Scientist: How does a binder grip a site that combines a strand's polar backbone with greasy side chains and nearby charges? The target is a DUF6471 domain-containing protein from Burkholderiaceae, possibly just one domain of it.

The target sequence is: MLIPCALSDAAIRIQATSAALLRSELAQRGITYKMFAERLNERRPGAETETTIKLKMSRGSFQAAFLFECLDAIGAETVMVPVRTLLQEGR

The starting minibinder is: MSRLAALEDLELESLPDSTIEISFEPDPDDPSIRIVRLTGRFRAGSDEIEITPSMRLRRGASADALRRRAGDLMMALLERYVEFVLRARRR

Predicted complex (target, then binder):
């Protein structure tokens, strides 16, 4: 039996809405995309630039590992996400 | 038909508020380990449940291993949400 494509598509959509979460967390903390790229590069030199961060945040499509890595890099201890936000397309 | 696809038949605006809380805590016994918890607080009608899956995240874990584990936890939690909502709907 083949793996259903609908489940895979929904998982991708759920990950895509994480960008709105990250943008909100950065704004609340006063962290610009340049500062954020610098923090990520301290963990993994050459990992990101201001431009690649802007693209990822505007695209809204990136991996769950990136979400958790970003939350760790900004020092988030606890973040609350409405389930409705996770299920909304592209945001 | 996947369980996430069944949720797409529901109007998202009509669902009661439910949340997922993402938290990061150091392991008190091993500072090289962080504990990631995803606490789902799900509501449907008058019913309410709380589910808190967690994972241990070793410093230095590969991005691919982190992505797989974090994605698996989130998907499992959201599948529990869909089951919970659909059960409440079947009244």
């Amino acid at each position: 039996m083949l793996i259903p494509c609908a489940l895979s598509d929904a998982a991708i959509r759920i990950q895509a809405t994480s960008a709105a979460l990250l943008r909100s967390e950065l704004a609340q903390r006063g962290i610009t995309y340049k500062m954020f790229a610098e923090r990520l590069n301290e963990r993994r030199p050459g990992a990101e630039t201001e431009t690649t961060i802007k693209l990822k945040m505007s695209r809204g499509s990136f991996q769950a590992a990136f979400l958790f890595e970003c939350l760790d890099a900004i020092g988030a201890e606890t973040v609350m996400v409405p389930v409705r936000t996770l299920l909304q397309e592209g945001r | 038909m996947s369980r996430l696809a069944a949720l797409e038949d529901l109007e998202l605006e009509s669902l009661p508020d439910s949340t997922i809380e993402i938290s990061f805590e150091p392991d008190p016994d091993d500072p090289s380990i962080r504990i990631v918890r995803l606490t789902g607080r799900f509501r449907a009608g008058s019913d309410e449940i709380e589910i808190t899956p967690s994972m241990r995240l070793r410093r230095g874990a590969s991005a691919d291993a982190l992505r797989r584990r974090a994605g698996d936890l989130m998907m499992a939690l959201l599948e529990r949400y869909v089951e919970f909502v659909l059960r409440a709907r079947r009244r």

Colleague: It starts by pairing its first strand with the target's strand, while its sheet and helix cover target Phe68. Every structure and outcome here is computed, not measured.

Scientist: Would F24N count as affinity maturation? Binder Phe24, on that first strand, rests against target Phe68 and Leu71 and hydrogen-bonds to Glu77, backbone to backbone.

Colleague: No, predicted affinity erodes, so the starting sequence remains the working design. No reliable pose emerges. Asparagine could keep the backbone bond, but is probably too small and polar for this hydrophobic patch.

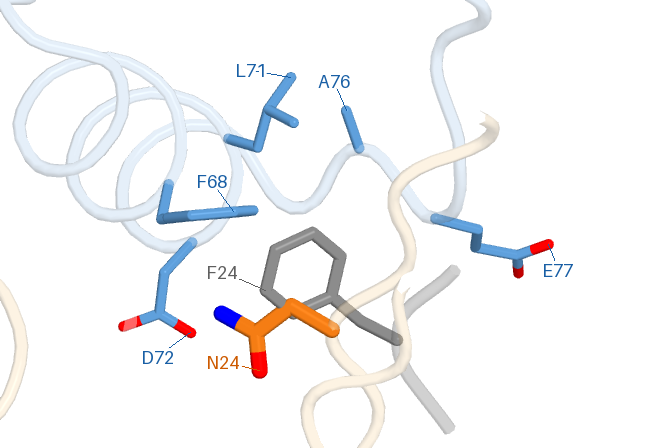
F24N is shown with the old side chain gray, the new one orange, and target Phe68, Leu71 and Glu77 blue. Dashes in these pictures mark polar contacts in a single prediction; the description keeps to bonds found in a majority of the models.

Scientist: Would skipping E8L/L12A/I20P/V36F mean missing a better binder? Glu8 forms a salt bridge with target Arg13, and Leu12 contacts target Arg84 and Leu87. Ile20 pairs with target Val81 and touches Val83, while Val36 has no steady partner.

Colleague: No, drop it; predicted binding declines sharply, leaving no dependable pose. Proline lacks the amide hydrogen used in strand pairing, making I20P a suspect, though the trial doesn't isolate it.

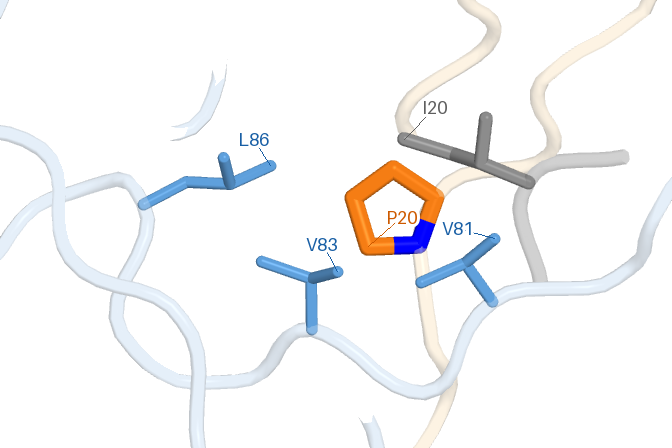
I20P is shown beside target Val81, Val83 and Leu86.

Scientist: Suppose D17N/S18A/L38R/M74Y is introduced. Asp17 makes a salt bridge with target Arg84, Ser18 pairs with target Val83, Leu38 covers target Phe68, and Met74 grazes target Leu86. What happens?

Colleague: Binding is predicted to weaken greatly, and the pose becomes uncertain. Putting arginine against an aromatic patch or losing the salt bridge could be responsible, as could the other mutations.

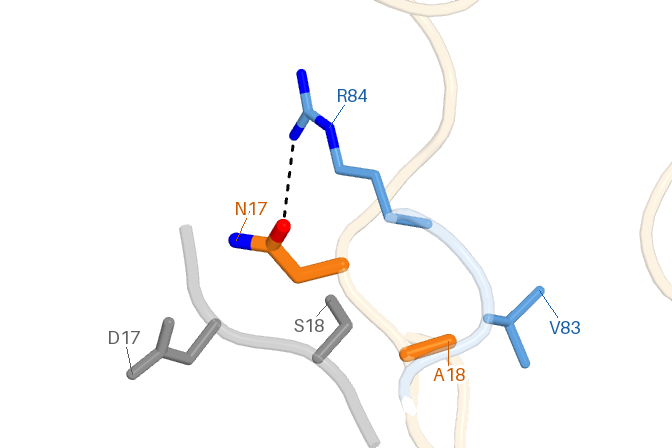
S18A and D17N are shown with target Val83 and Arg84.

Scientist: Is T19I/S62D worse than the working design? Thr19, on the first strand, touches target Met80; loop residue Ser62 has no lasting contact.

Colleague: No, it's predicted to bind better, and both mutations carry forward. Ile19 reaches target Met80 and Pro82, plausibly suiting those nonpolar neighbours, while Asp62 has no steady partner. The pose shifts, bringing binder Ala70 onto target Ala65 and taking binder Leu7 off target Leu87. Neither mutation earns sole credit.

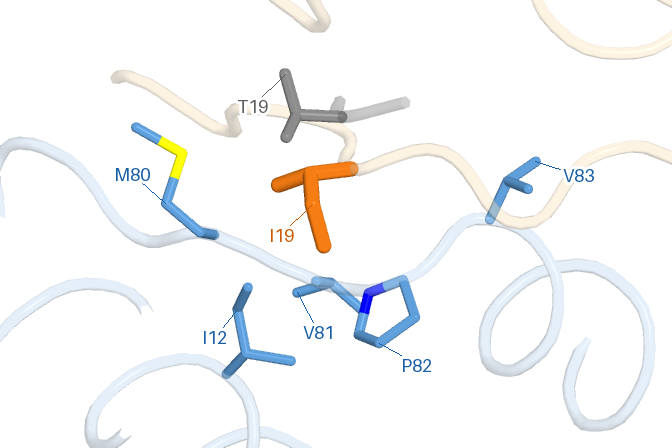
T19I is shown near target Met80, Val81 and Pro82.

Scientist: Would L12E mature affinity? Leu12, in a loop, now only brushes target Arg84.

Colleague: No, predicted affinity stays flat, so it isn't adopted. Glu12 finds no stable contact, although binder Ile22 gains target Leu71 and binder Leu66 gains target Ala65. The leucine apparently contributes little.

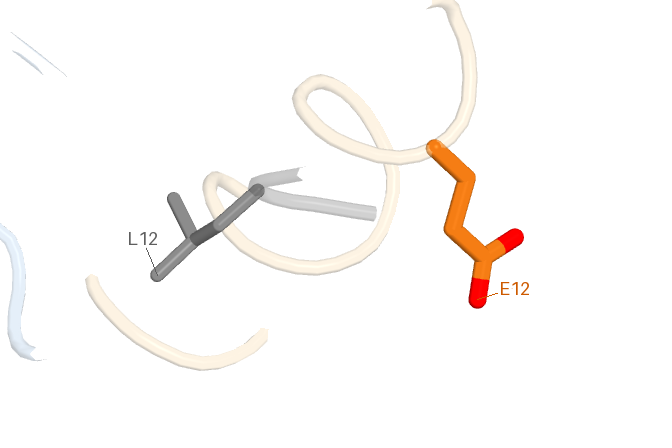
L12E is shown with the old binder overlaid on the new pose and no target residue nearby.

Scientist: If I drop F24D/R34M, do I miss a better binder? Phe24 lies against target Leu71 and Asp72 and pairs with Glu77. Binder Arg34, on the second strand, forms a salt bridge with that same Asp72.

Colleague: No, drop it; predicted binding falls steeply, with no trustworthy pose. The pair puts a negative charge near target Asp72 while removing its positive partner and an aromatic ring, any of which could hurt.

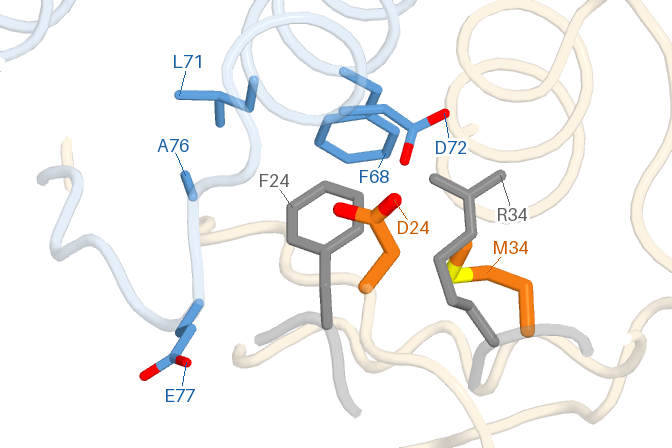
F24D/R34M is laid onto the earlier pose beside target Phe68, Leu71 and Asp72.

Scientist: What would A63S do to binding? Ala63, in a loop, just skims target Arg44.

Colleague: Binding is predicted to improve, and Ser63 joins the working design. It has no steady target contact, but binder Asp62 now meets target Arg44, and binder Ile22 meets target Leu71. The effect may be indirect; serine's own contacts don't explain it.

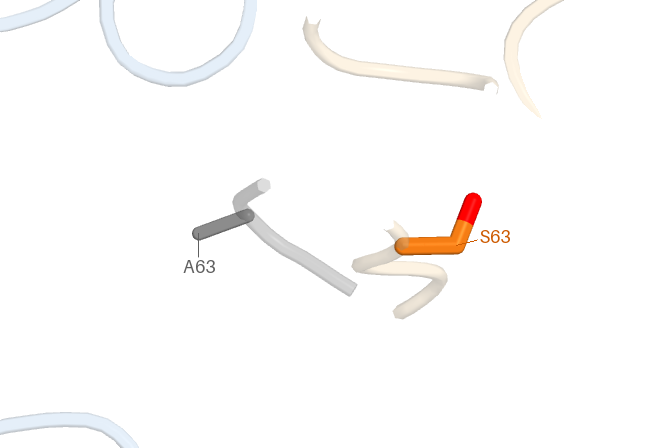
A63S is shown with the old binder overlaid on the new pose and no target residue within reach.

Scientist: Does L78M/V82Y bind worse? Both sit in the helix, where Leu78 touches target Ile14 and Val82 has no regular partner.

Colleague: No, the predictions are comparable, and the working design stands. Met78 touches target Ala10 and Ile14, while Tyr82 grazes target Ala6. The added contact seems to bring little.

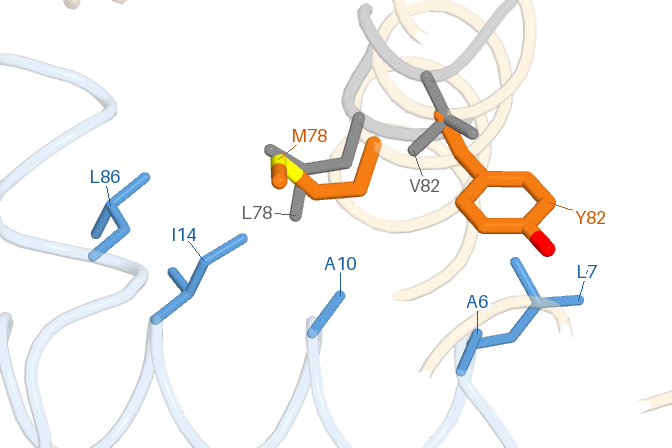
L78M/V82Y is shown with target Ala6, Ala10 and Ile14.

Scientist: Suppose E21M goes in. Glu21, on the first strand, lies across target Thr78 and Met80.

Colleague: Little change in binding is expected, so Glu21 stays. Methionine touches the same residues, suggesting that charge matters little here. Binder Arg34 loses its packing against target Asp72.

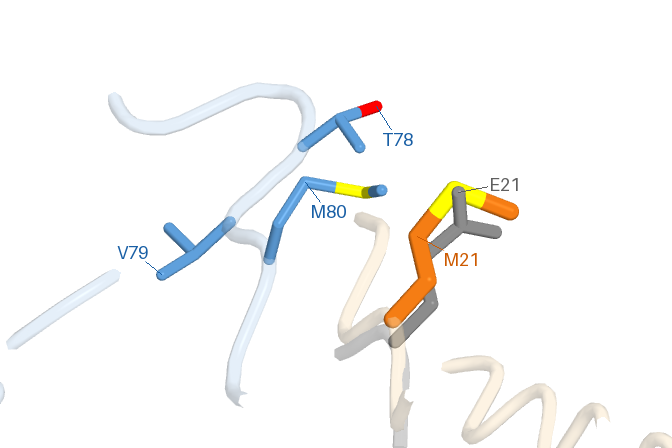
E21M is shown beside target Thr78, Val79 and Met80.

Scientist: Is E21W/F24K/R67W/A70V affinity-maturing? Glu21 contacts target Thr78 and Met80, and Phe24 contacts target Phe68, Leu71, Asp72 and Glu77. In the helix, Arg67 meets target Gln63, and Ala70 nestles against target Ala64, Ala65 and Phe68.

Colleague: No, predicted affinity erodes severely, and no pose is convincing. Lysine probably suits the hydrophobic patch poorly, and the larger residues may crowd their neighbours, but these effects can't be separated.

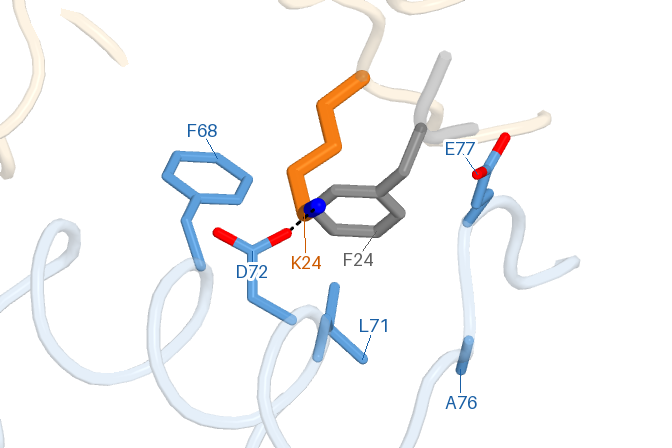
F24K is shown with target Phe68, Leu71 and Asp72.

Scientist: Would leaving out R67S/M74F cost me a better binder? Arg67 leans on target Gln63, and Met74, further along the helix, on target Ile14 and Phe68.

Colleague: No, leave it out; modelled binding declines. Ser67 hydrogen-bonds to target Gln63, and Phe74 adds target Leu86. Contacts also appear at target Arg84 and Val81, but binder Ile22, Asp62 and Leu78 lose target Leu71, Arg44 and Ile14, respectively. The rigid ring may disturb the surrounding fit, though losing arginine could also matter.

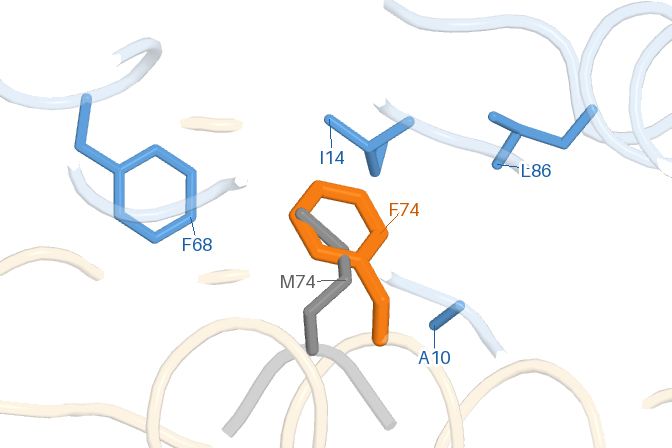
M74F is shown among target Ile14, Phe68 and Leu86.

Scientist: What happens with I19V/F24I/L57F/V82M? Ile19 touches target Met80, Phe24 occupies its usual patch, Leu57 on the fourth strand meets target Phe68, and Val82 lacks a steady contact.

Colleague: Predicted binding hardly changes, so none is kept. Val19, Ile24 and Phe57 preserve their predecessors' contacts, and Met82 reaches target Leu7. Binder Arg59 gains a salt bridge to target Glu42, while binder Arg34 nears the like-charged target Arg43. Set against asparagine, aspartate and lysine, isoleucine suggests that position 24 needs hydrophobicity more than an aromatic ring.

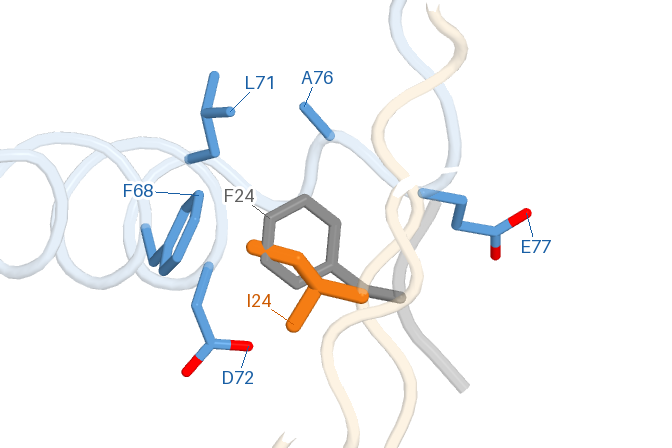
F24I is shown against target Phe68, Leu71 and Asp72.

Scientist: Is L12E worse in the present working design, where Leu12 rests on target Leu87?

Colleague: No, predicted binding is comparable, and Leu12 stays. Glutamate gives up that contact, which again appears to make this leucine dispensable.

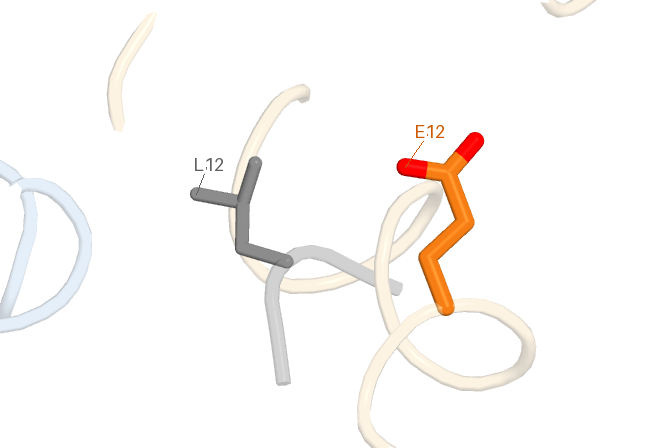
L12E is shown with the old binder superimposed on the new pose and no target residue close enough to draw.

Scientist: Would E8P/L12E/I20V/A88V mature affinity? Glu8 and Ala88 have no steady partners, and Leu12 touches target Leu87. Ile20 pairs with target Val81 and contacts Val83 and Leu86.

Colleague: Yes, predicted affinity matures, and all four enter the working design. Val20 keeps those interactions and also packs against target Val81, while binder Leu73 gains target Phe68. Pro8 brushes target Arg91; Glu12 and Val88 make no lasting contact. Valine may seat the strand more snugly, but its contribution isn't isolated.

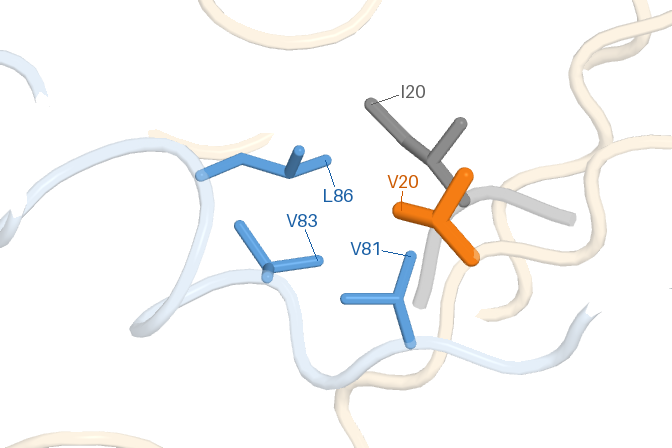
I20V is shown beside target Val81, Val83 and Leu86.

Scientist: If I pass over P8E/I19T/V20I/D62S, am I missing a better binder? Pro8 brushes target Arg91, Ile19 covers target Met80 and Pro82, Val20 meets target Val81, Val83 and Leu86, and Asp62 touches target Arg44.

Colleague: No, drop it; restoring these starting residues lowers predicted binding. Thr19 loses target Pro82, Ile20 keeps its backbone bond to target Val81 but not the packing, and binder Leu73 leaves target Phe68. Glu8 grazes target Gln88, and Ser62 retains target Arg44. This supports a role for strand packing without singling out one mutation.

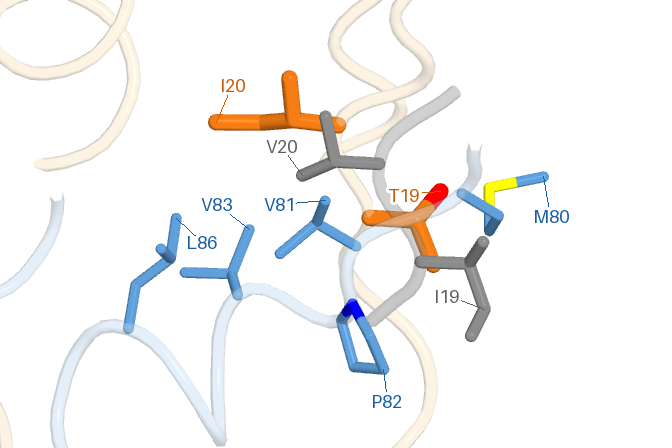
V20I and I19T are shown with target Met80, Val81, Pro82 and Val83.

Scientist: Suppose R68Q is introduced. Binder Arg68, in the helix, has no consistent target contact.

Colleague: Expected binding is about the same, so Arg68 stays. Gln68 touches target Ala10, and binder Ile19 gains target Val81. Binder Met74 trades target Ile14 for Ile12, and binder Phe42 loses target Val83. The gains and losses may cancel.

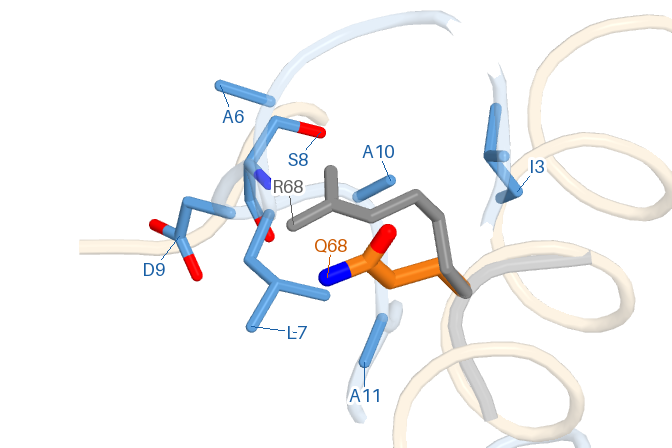
R68Q is shown near target Leu7, Asp9 and Ala10.

Scientist: Which design comes out best overall?

Colleague: The one carrying E8P/L12E/T19I/I20V/S62D/A63S/A88V. It is predicted to bind far better than the start, with a confidently modelled interface.

Its sequence is: MSRLAALPDLEEESLPDSIVEISFEPDPDDPSIRIVRLTGRFRAGSDEIEITPSMRLRRGADSDALRRRAGDLMMALLERYVEFVLRVRRR

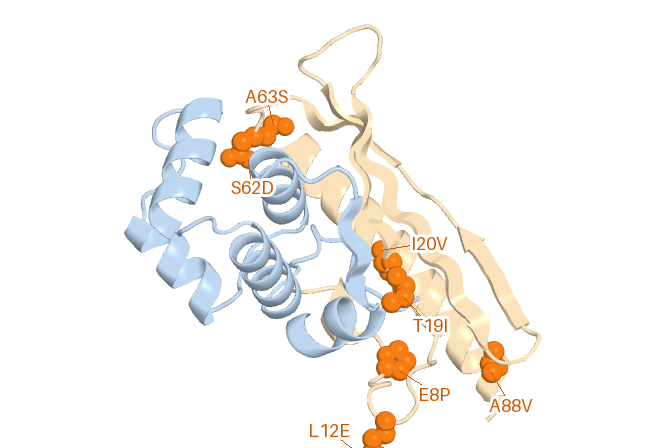
The final complex shows the target in pale blue and the binder in pale orange, with side chains that differ from the start as orange spheres.

Scientist: So what does this target want from a binder?

Colleague: The predictions favor an intact paired strand, with binder positions 18, 20, 22 and 24 bonding to the backbone of target Val83, Val81, Val79 and Glu77. Branched hydrophobic residues suit positions 19 and 20, while 21 accepts glutamate or methionine. Position 24 appears to need a hydrophobe such as phenylalanine or isoleucine, with binder Arg34 nearby to pair with target Asp72.

In the favored design, binder Val36, Leu38, Met55, Leu57, Ala70, Leu73 and Met74 surround target Phe68 with nonpolar side chains, and binder Leu78 and Tyr81 cover target Leu87. Serine is favored at binder position 63 despite making no steady contact.

The predictions argue against polar or charged residues at 24. Proline at 20, arginine at 38 and aromatic rings at 74 also look risky, though each appears only alongside other mutations.